Mutating an antibody Fv against CusF

The target is the cation efflux system protein CusF from an unclassified Variovorax.

Target sequence: MAEGKVESVEPDSITISHGPVPSLKWPSMTMGFSKPDANAFAEVKPGDTVRFEFKEGGPMGYELLTVQRVQPGAKQ

Starting Fv, numbered sequentially along each chain: VH: QVQLQQSGAELARPGASVKLSCKASGYTFTHAIIQWLKQRPGQGLEWIGAIIPGSGKTKFTQKFKDKATLTADKSSTTAYMQLSSLASEDSAVYYCARNDLFFPHIDYWGQGTTLTVSS VL: QAVVTQESALTTSPGETVTLTCRSSTGAITEFHYVNWVQEKPDHLFTGLIGGTSNRLPGVPARFSGSLIGDKAALIITGAQTEDEAIYFCALQDHSVSVFGGGTKLTVL

Computed backbone of the complex, before any changes:
Amino acid sequence: MAEGKVESVEPDSITISHGPVPSLKWPSMTMGFSKPDANAFAEVKPGDTVRFEFKEGGPMGYELLTVQRVQPGAKQ
Amino acid sequence: QVQLQQSGAELARPGASVKLSCKASGYTFTHAIIQWLKQRPGQGLEWIGAIIPGSGKTKFTQKFKDKATLTADKSSTTAYMQLSSLASEDSAVYYCARNDLFFPHIDYWGQGTTLTVSS
Amino acid sequence: QAVVTQESALTTSPGETVTLTCRSSTGAITEFHYVNWVQEKPDHLFTGLIGGTSNRLPGVPARFSGSLIGDKAALIITGAQTEDEAIYFCALQDHSVSVFGGGTKLTVL
């Protein structure tokens, strides 16, 4: 589970600028994550802040499992 | 094979503008950031800024925010940098370089474009 | 607004091990920083060497390695060769922004 800002949305991927992911020893990065299919996560747009889950695998490195838009000031 | 082909040398007068190009091939254009760097003779590299081709979003070093404009054309797989209000300190070699979004590395570089600003 | 500092010049001999270092003005370079190493040879020939502190890029000779040493990032050339004479840059990457050091000119005599 990680959190970041969506930088672009493509048919095959979403680019996210995310904060550190300590469990993976990742710094703050701008990375691409593959989509399971072209229609996945259709409500996600550039500029959104999202919370997301992903898995290792595939030729592109990481695949998105879930993406949720985060509302400003939302509690828990 | 990945290739970044930059436009040819430019000669400009002070106060003019110039637009440099960087044609990408051999990969999916939206899978990498294109960044731009400046190198003056005897100097190290200065990072100018970067563009995410899919969305057109850009970031710049503060020094270049009012000097450089970055664009990308997905249909021609070409990134552009426009430099405005040219002055002698803008004389340099300018590079585009690729930073892969899936395996973040600065792995492929263009050959450079020489800009000469003379009065 | 980090300033990245490298040795301005180093001299080594063929077969020697040489270590180039990269320091950040904002503090220690840790596993939570993303460090790239780039080689510049004559005629403006730039080649990526290391990404993510220690990951050797494809086609880069095995004598090049990257690590963290104390508070700094390091590029280590084990068994330097005459063709390794070049300028080496480190770049500290934060999201899509990179800050380059001034470069180290390595002379192999």

All structures and effects on binding described here are computed predictions, not measurements.

The first variant, heavy Ser55Leu, is expected to hurt binding. In CDR-H2, the serine hydrogen-bonds to the backbone of target Glu7 and rests against target Ser8. Leucine is bulkier and has no hydroxyl to make that bond. This may explain the loss, although the variant cannot be placed reliably on the target.

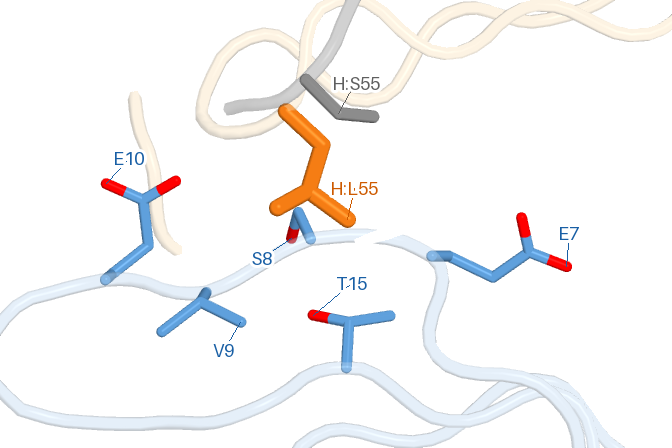
Heavy Ser55Leu laid onto the earlier pose near target Glu7 and Ser8, with the old side chain gray, the new one orange and target residues blue. Only one of the repeated predictions is pictured each time, with dashes for its possible hydrogen bonds; the description keeps to bonds found in a majority of the models.

With heavy Ser55Lys, predicted affinity decreases. Lysine could in principle pair with target Glu7, but no dependable binding pose emerges. A long, charged side chain seems a poor substitute for serine's short-range bond to the backbone.

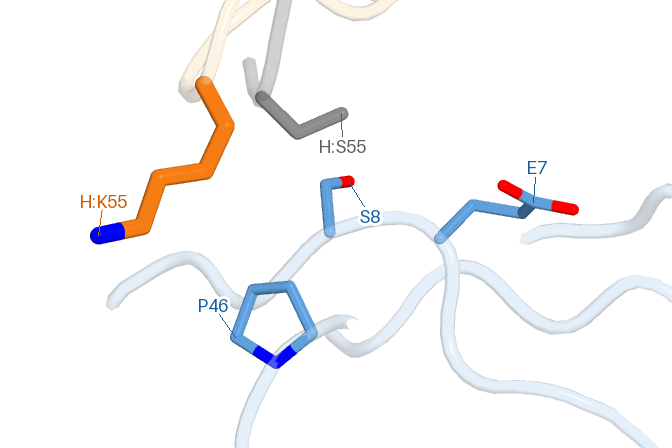
Heavy Ser55Lys beside target Glu7, Ser8 and Pro46.

Heavy His31Ser, in CDR-H1, is expected to hurt a great deal. The histidine lies against target Asp12 and hydrogen-bonds to it. Serine may be too short to do either, though the modelled complex is too uncertain to show its contacts.

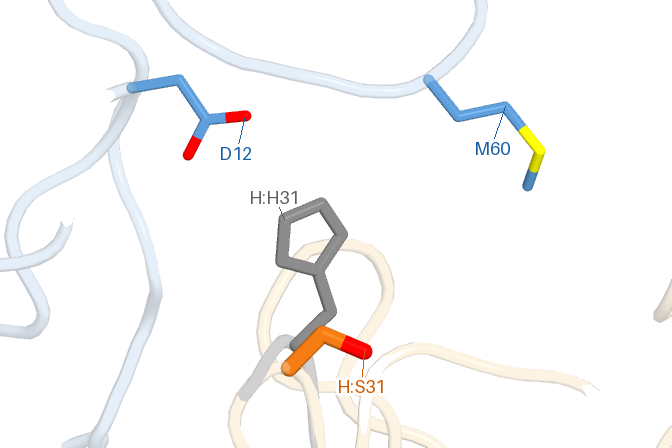
Heavy His31Ser with target Asp12 and Met60.

Combining heavy Lys57Thr and heavy Phe103Tyr leaves predicted affinity about the same. The CDR-H2 lysine forms a salt bridge with target Glu7 but also sits near the like charge of target Lys5, whereas threonine only grazes that glutamate. In CDR-H3, the phenylalanine rests on target Met60 and Gly61, and tyrosine finds no lasting contact. Neither original interaction looks essential, unless opposing effects cancel.

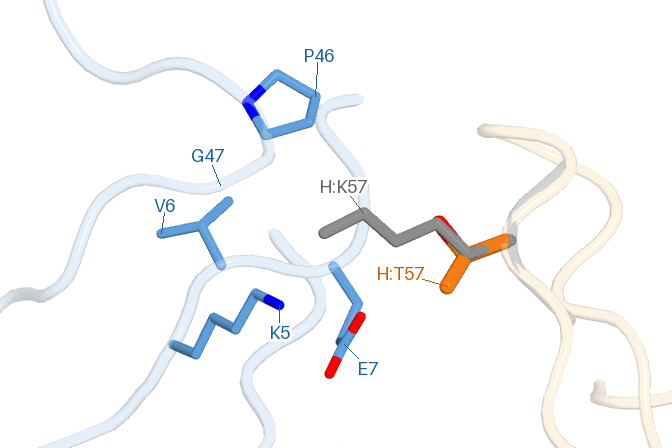
Heavy Lys57Thr near target Lys5, Glu7 and Pro46.

Heavy Lys57Glu is expected to make little difference. Reversing the charge replaces the salt bridge with a like-charge encounter at target Glu7, but also removes the one at target Lys5. Between oppositely charged neighbours, these effects may roughly balance.

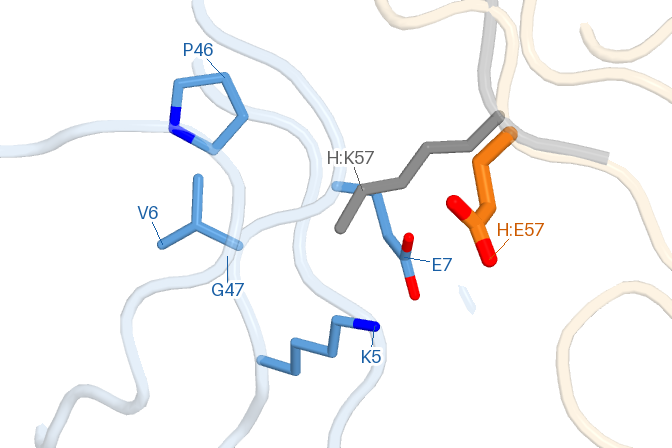
Heavy Lys57Glu with target Lys5 and Glu7.

For light His95Gln, in CDR-L3, predicted affinity holds about level. The histidine touches target Ser17, Ser28 and Met29 and hydrogen-bonds to the backbone of target His18. Glutamine maintains none of this, so the contacts do not explain the result. A well-connected residue is not necessarily an indispensable one.

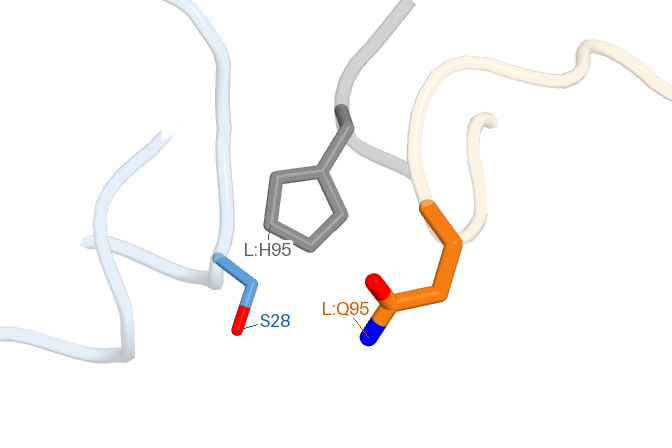
Light His95Gln near target Ser28, with the old binder laid onto the new pose.

Heavy Lys57Arg is expected to help, and this variant replaces the starting Fv as the best design so far. Like lysine, arginine lies against target Glu7, forms a salt bridge with it and remains near target Lys5. Since threonine and glutamate change little here, charge alone is an unlikely explanation. The broad guanidinium group may fit better, but the contacts do not settle this.

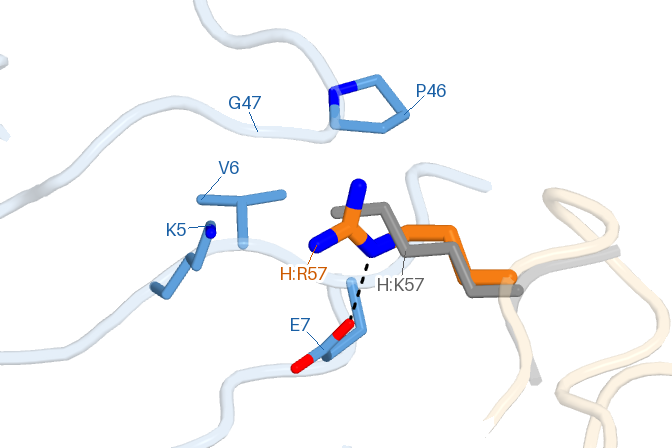
Heavy Lys57Arg beside target Lys5, Glu7 and Pro46.

When heavy Asn99Ile and light Ser96Tyr are added, predicted affinity increases, and both are carried forward. Heavy position 99 has no persistent target contact before or after. At light position 96, serine only brushes target Thr30, while tyrosine's larger ring settles against both target Thr30 and Glu7. That added surface is a plausible source of the gain, though an indirect contribution from the isoleucine cannot be excluded.

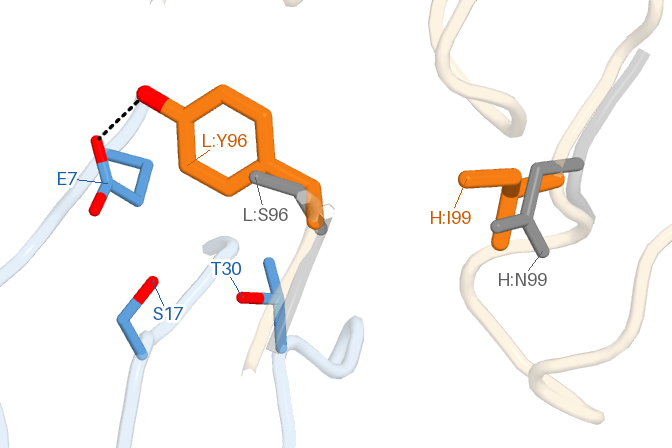
Light Ser96Tyr and heavy Asn99Ile with target Glu7, Ser17 and Thr30.

Light Glu31Tyr with light Asp94Glu has essentially no effect on predicted affinity, so neither is kept. The CDR-L1 tyrosine leans on target Lys25, where glutamate only skimmed that residue and target Pro27. Either acid at light position 94 scarcely reaches target Ser28. Heavy Ile33 also gains contact with target Thr30, and light Phe32 with target Pro20 and Pro22, but the extra packing brings no evident benefit.

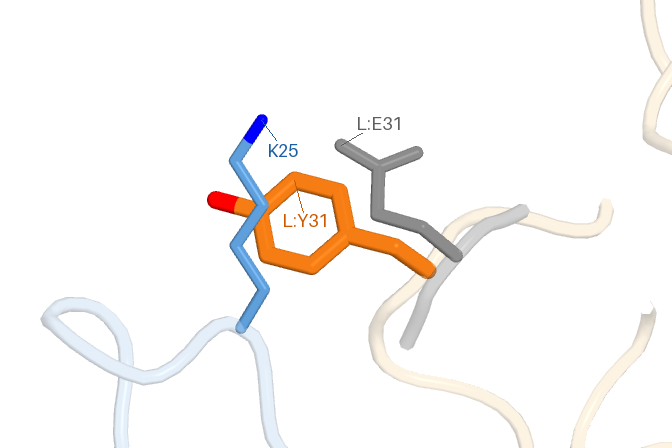
Light Glu31Tyr next to target Lys25.

The pair heavy Ala32Gly and heavy Pro104Ala is expected to help, and both join the best design so far. Heavy position 32 has no stable target contact in either form. In CDR-H3, proline's packing against target Met29 gives way to alanine's faint touch on target Thr30.

The larger changes happen nearby. Heavy His31 now meets target Met60, heavy Ile33 meets target Thr30 and heavy Leu101 meets target Met31, while heavy Phe102 leaves target Ser13, Gly32 and Phe33. Adding glycine and removing proline both free the backbone, so the loops may be settling into a better fit. Neither mutation can be credited alone.

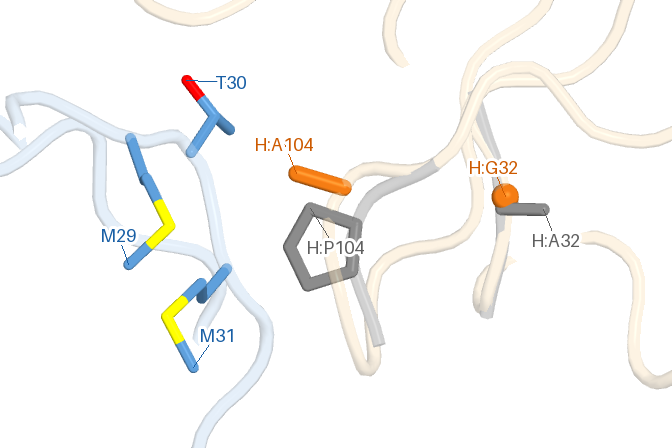
Heavy Pro104Ala and heavy Ala32Gly with target Met29, Thr30 and Met31.

With heavy Ser55Asn, predicted affinity decreases sharply. Asparagine keeps the bond to the backbone of target Glu7 and adds hydrogen bonding and packing with that residue. However, serine's fit against target Ser8 and Pro46 is lost, heavy Ile33 leaves target Thr30, and light Tyr96 gives up a hydrogen bond it has by now formed with target Glu7. Taken with leucine and lysine, this suggests that small size matters here, beyond the ability to hydrogen-bond.

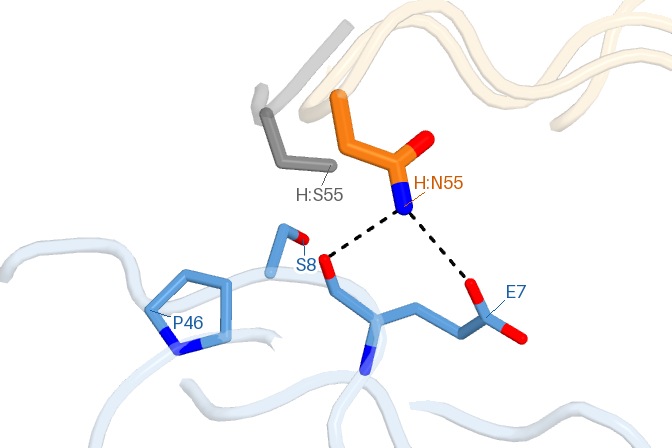
Heavy Ser55Asn among target Glu7, Ser8 and Pro46.

Heavy Ile52Lys together with heavy Ser55His is expected to hurt badly. The lysine trades isoleucine's packing against target Glu7 for a salt bridge to target Glu10, a hydrogen bond to target Ser8 and contact with target Thr15. The histidine still touches target Ser8 but loses target Pro46 and the backbone bond to target Glu7. Elsewhere, heavy Thr30 and heavy Phe102 gain contacts, while heavy Ile33 and heavy Leu101 part from target Thr30 and Met31, respectively. Replacing the serine could again be responsible, but the lysine may share the blame.

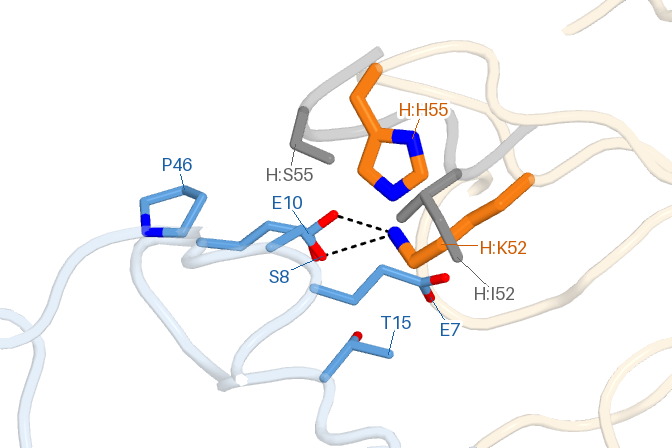
Heavy Ser55His and heavy Ile52Lys with target Glu7, Ser8, Glu10 and Thr15.

The next variant carries heavy Leu101Asn and light Phe32Leu, and its predicted affinity decreases. Heavy Leu101 nestles against target Thr15, Thr30 and Met31. Asparagine preserves the backbone-to-backbone bond with target Gly32 but exchanges that packing for a hydrogen bond to target Thr15. At light position 32, the ring's contact with target Pro22 is replaced by glancing touches nearby. Light Tyr96 gains a backbone hydrogen bond with target Thr30, but lost nonpolar packing at either mutated site may outweigh it.

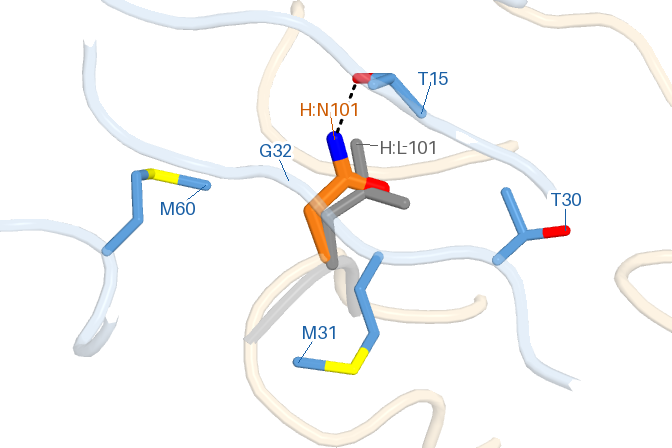
Heavy Leu101Asn near target Thr15, Thr30, Met31 and Gly32.

Light Asp94Ser plus light Tyr96Ile is expected to hurt severely. The serine gives up only a marginal touch on target Ser28. Isoleucine stays against target Thr30 but loses tyrosine's packing and hydrogen bond with target Glu7. Heavy Ser55 also loses its hold on target Glu7 and Ser8, and heavy Ile33 on target Thr30, although heavy Phe102 regains its earlier contacts. Disruption around target Glu7 is a likely cause.

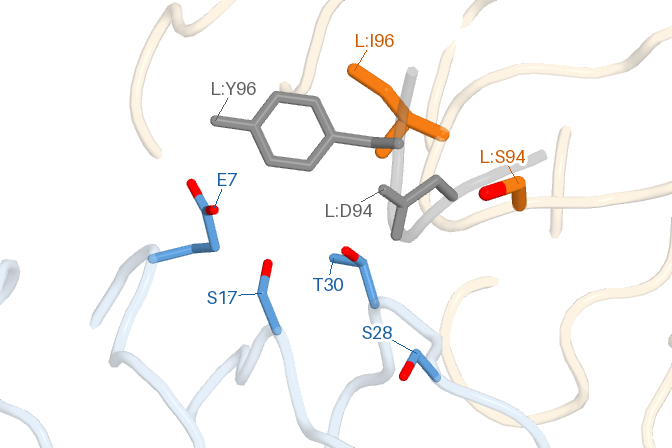
Light Tyr96Ile and light Asp94Ser with target Glu7, Ser28 and Thr30.

Heavy Leu101Arg with light Tyr96Phe brings a large decrease in predicted affinity. Arginine keeps the backbone bond to target Gly32 and hydrogen-bonds to target Ser13 and Thr15, but no longer lies against target Thr30 or Met31. Phenylalanine stays on target Thr30 and adds a backbone hydrogen bond there, yet lacks the hydroxyl and loses target Glu7. Heavy Ile33 again leaves target Thr30. Either mutation, or both, could account for the drop.

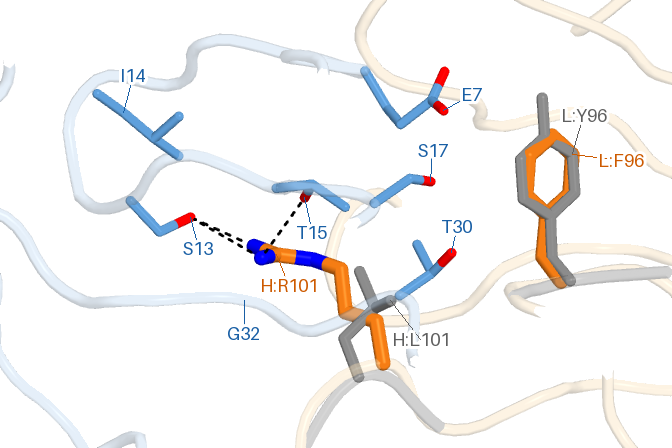
Heavy Leu101Arg and light Tyr96Phe with target Glu7, Ser13, Thr15 and Thr30.

The best design overall carries heavy Ala32Gly, Lys57Arg, Asn99Ile and Pro104Ala, along with light Ser96Tyr. Its modelled interface is confident, and it is predicted to bind far better than the starting Fv.

Final sequence: VH: QVQLQQSGAELARPGASVKLSCKASGYTFTHGIIQWLKQRPGQGLEWIGAIIPGSGRTKFTQKFKDKATLTADKSSTTAYMQLSSLASEDSAVYYCARIDLFFAHIDYWGQGTTLTVSS VL: QAVVTQESALTTSPGETVTLTCRSSTGAITEFHYVNWVQEKPDHLFTGLIGGTSNRLPGVPARFSGSLIGDKAALIITGAQTEDEAIYFCALQDHYVSVFGGGTKLTVL

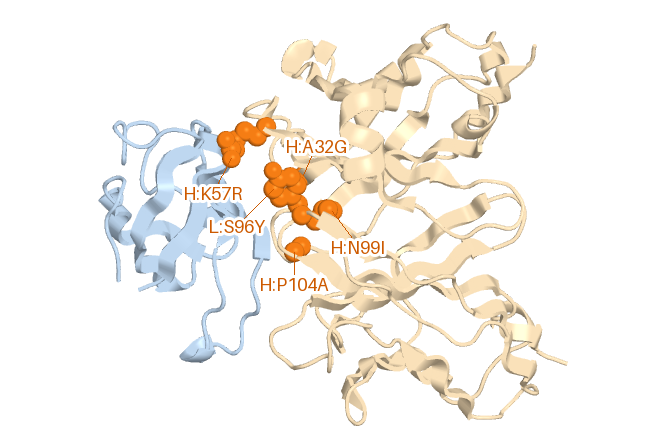
The final complex, with the target pale blue, the binder pale orange and side chains that differ from the start as orange spheres.

The predictions favor a binder that surrounds target Glu7 with a small serine at heavy position 55 for its backbone, arginine at heavy position 57 for its carboxylate, and tyrosine at light position 96 reaching across to target Thr30. They also favor histidine at heavy position 31 against target Asp12, and nonpolar leucine at heavy position 101 over target Thr15, Thr30 and Met31. Support for the tyrosine and leucine comes only from paired mutations, as does that for keeping heavy Ile52 and light Phe32 and for using heavy Gly32, Ile99 and Ala104.

The changes to avoid are larger residues at heavy position 55, serine at heavy position 31 and, more tentatively, polar side chains at heavy position 101 or loss of the tyrosine at light position 96. On this surface, new hydrogen bonds and salt bridges are not expected to help when they cost existing close packing.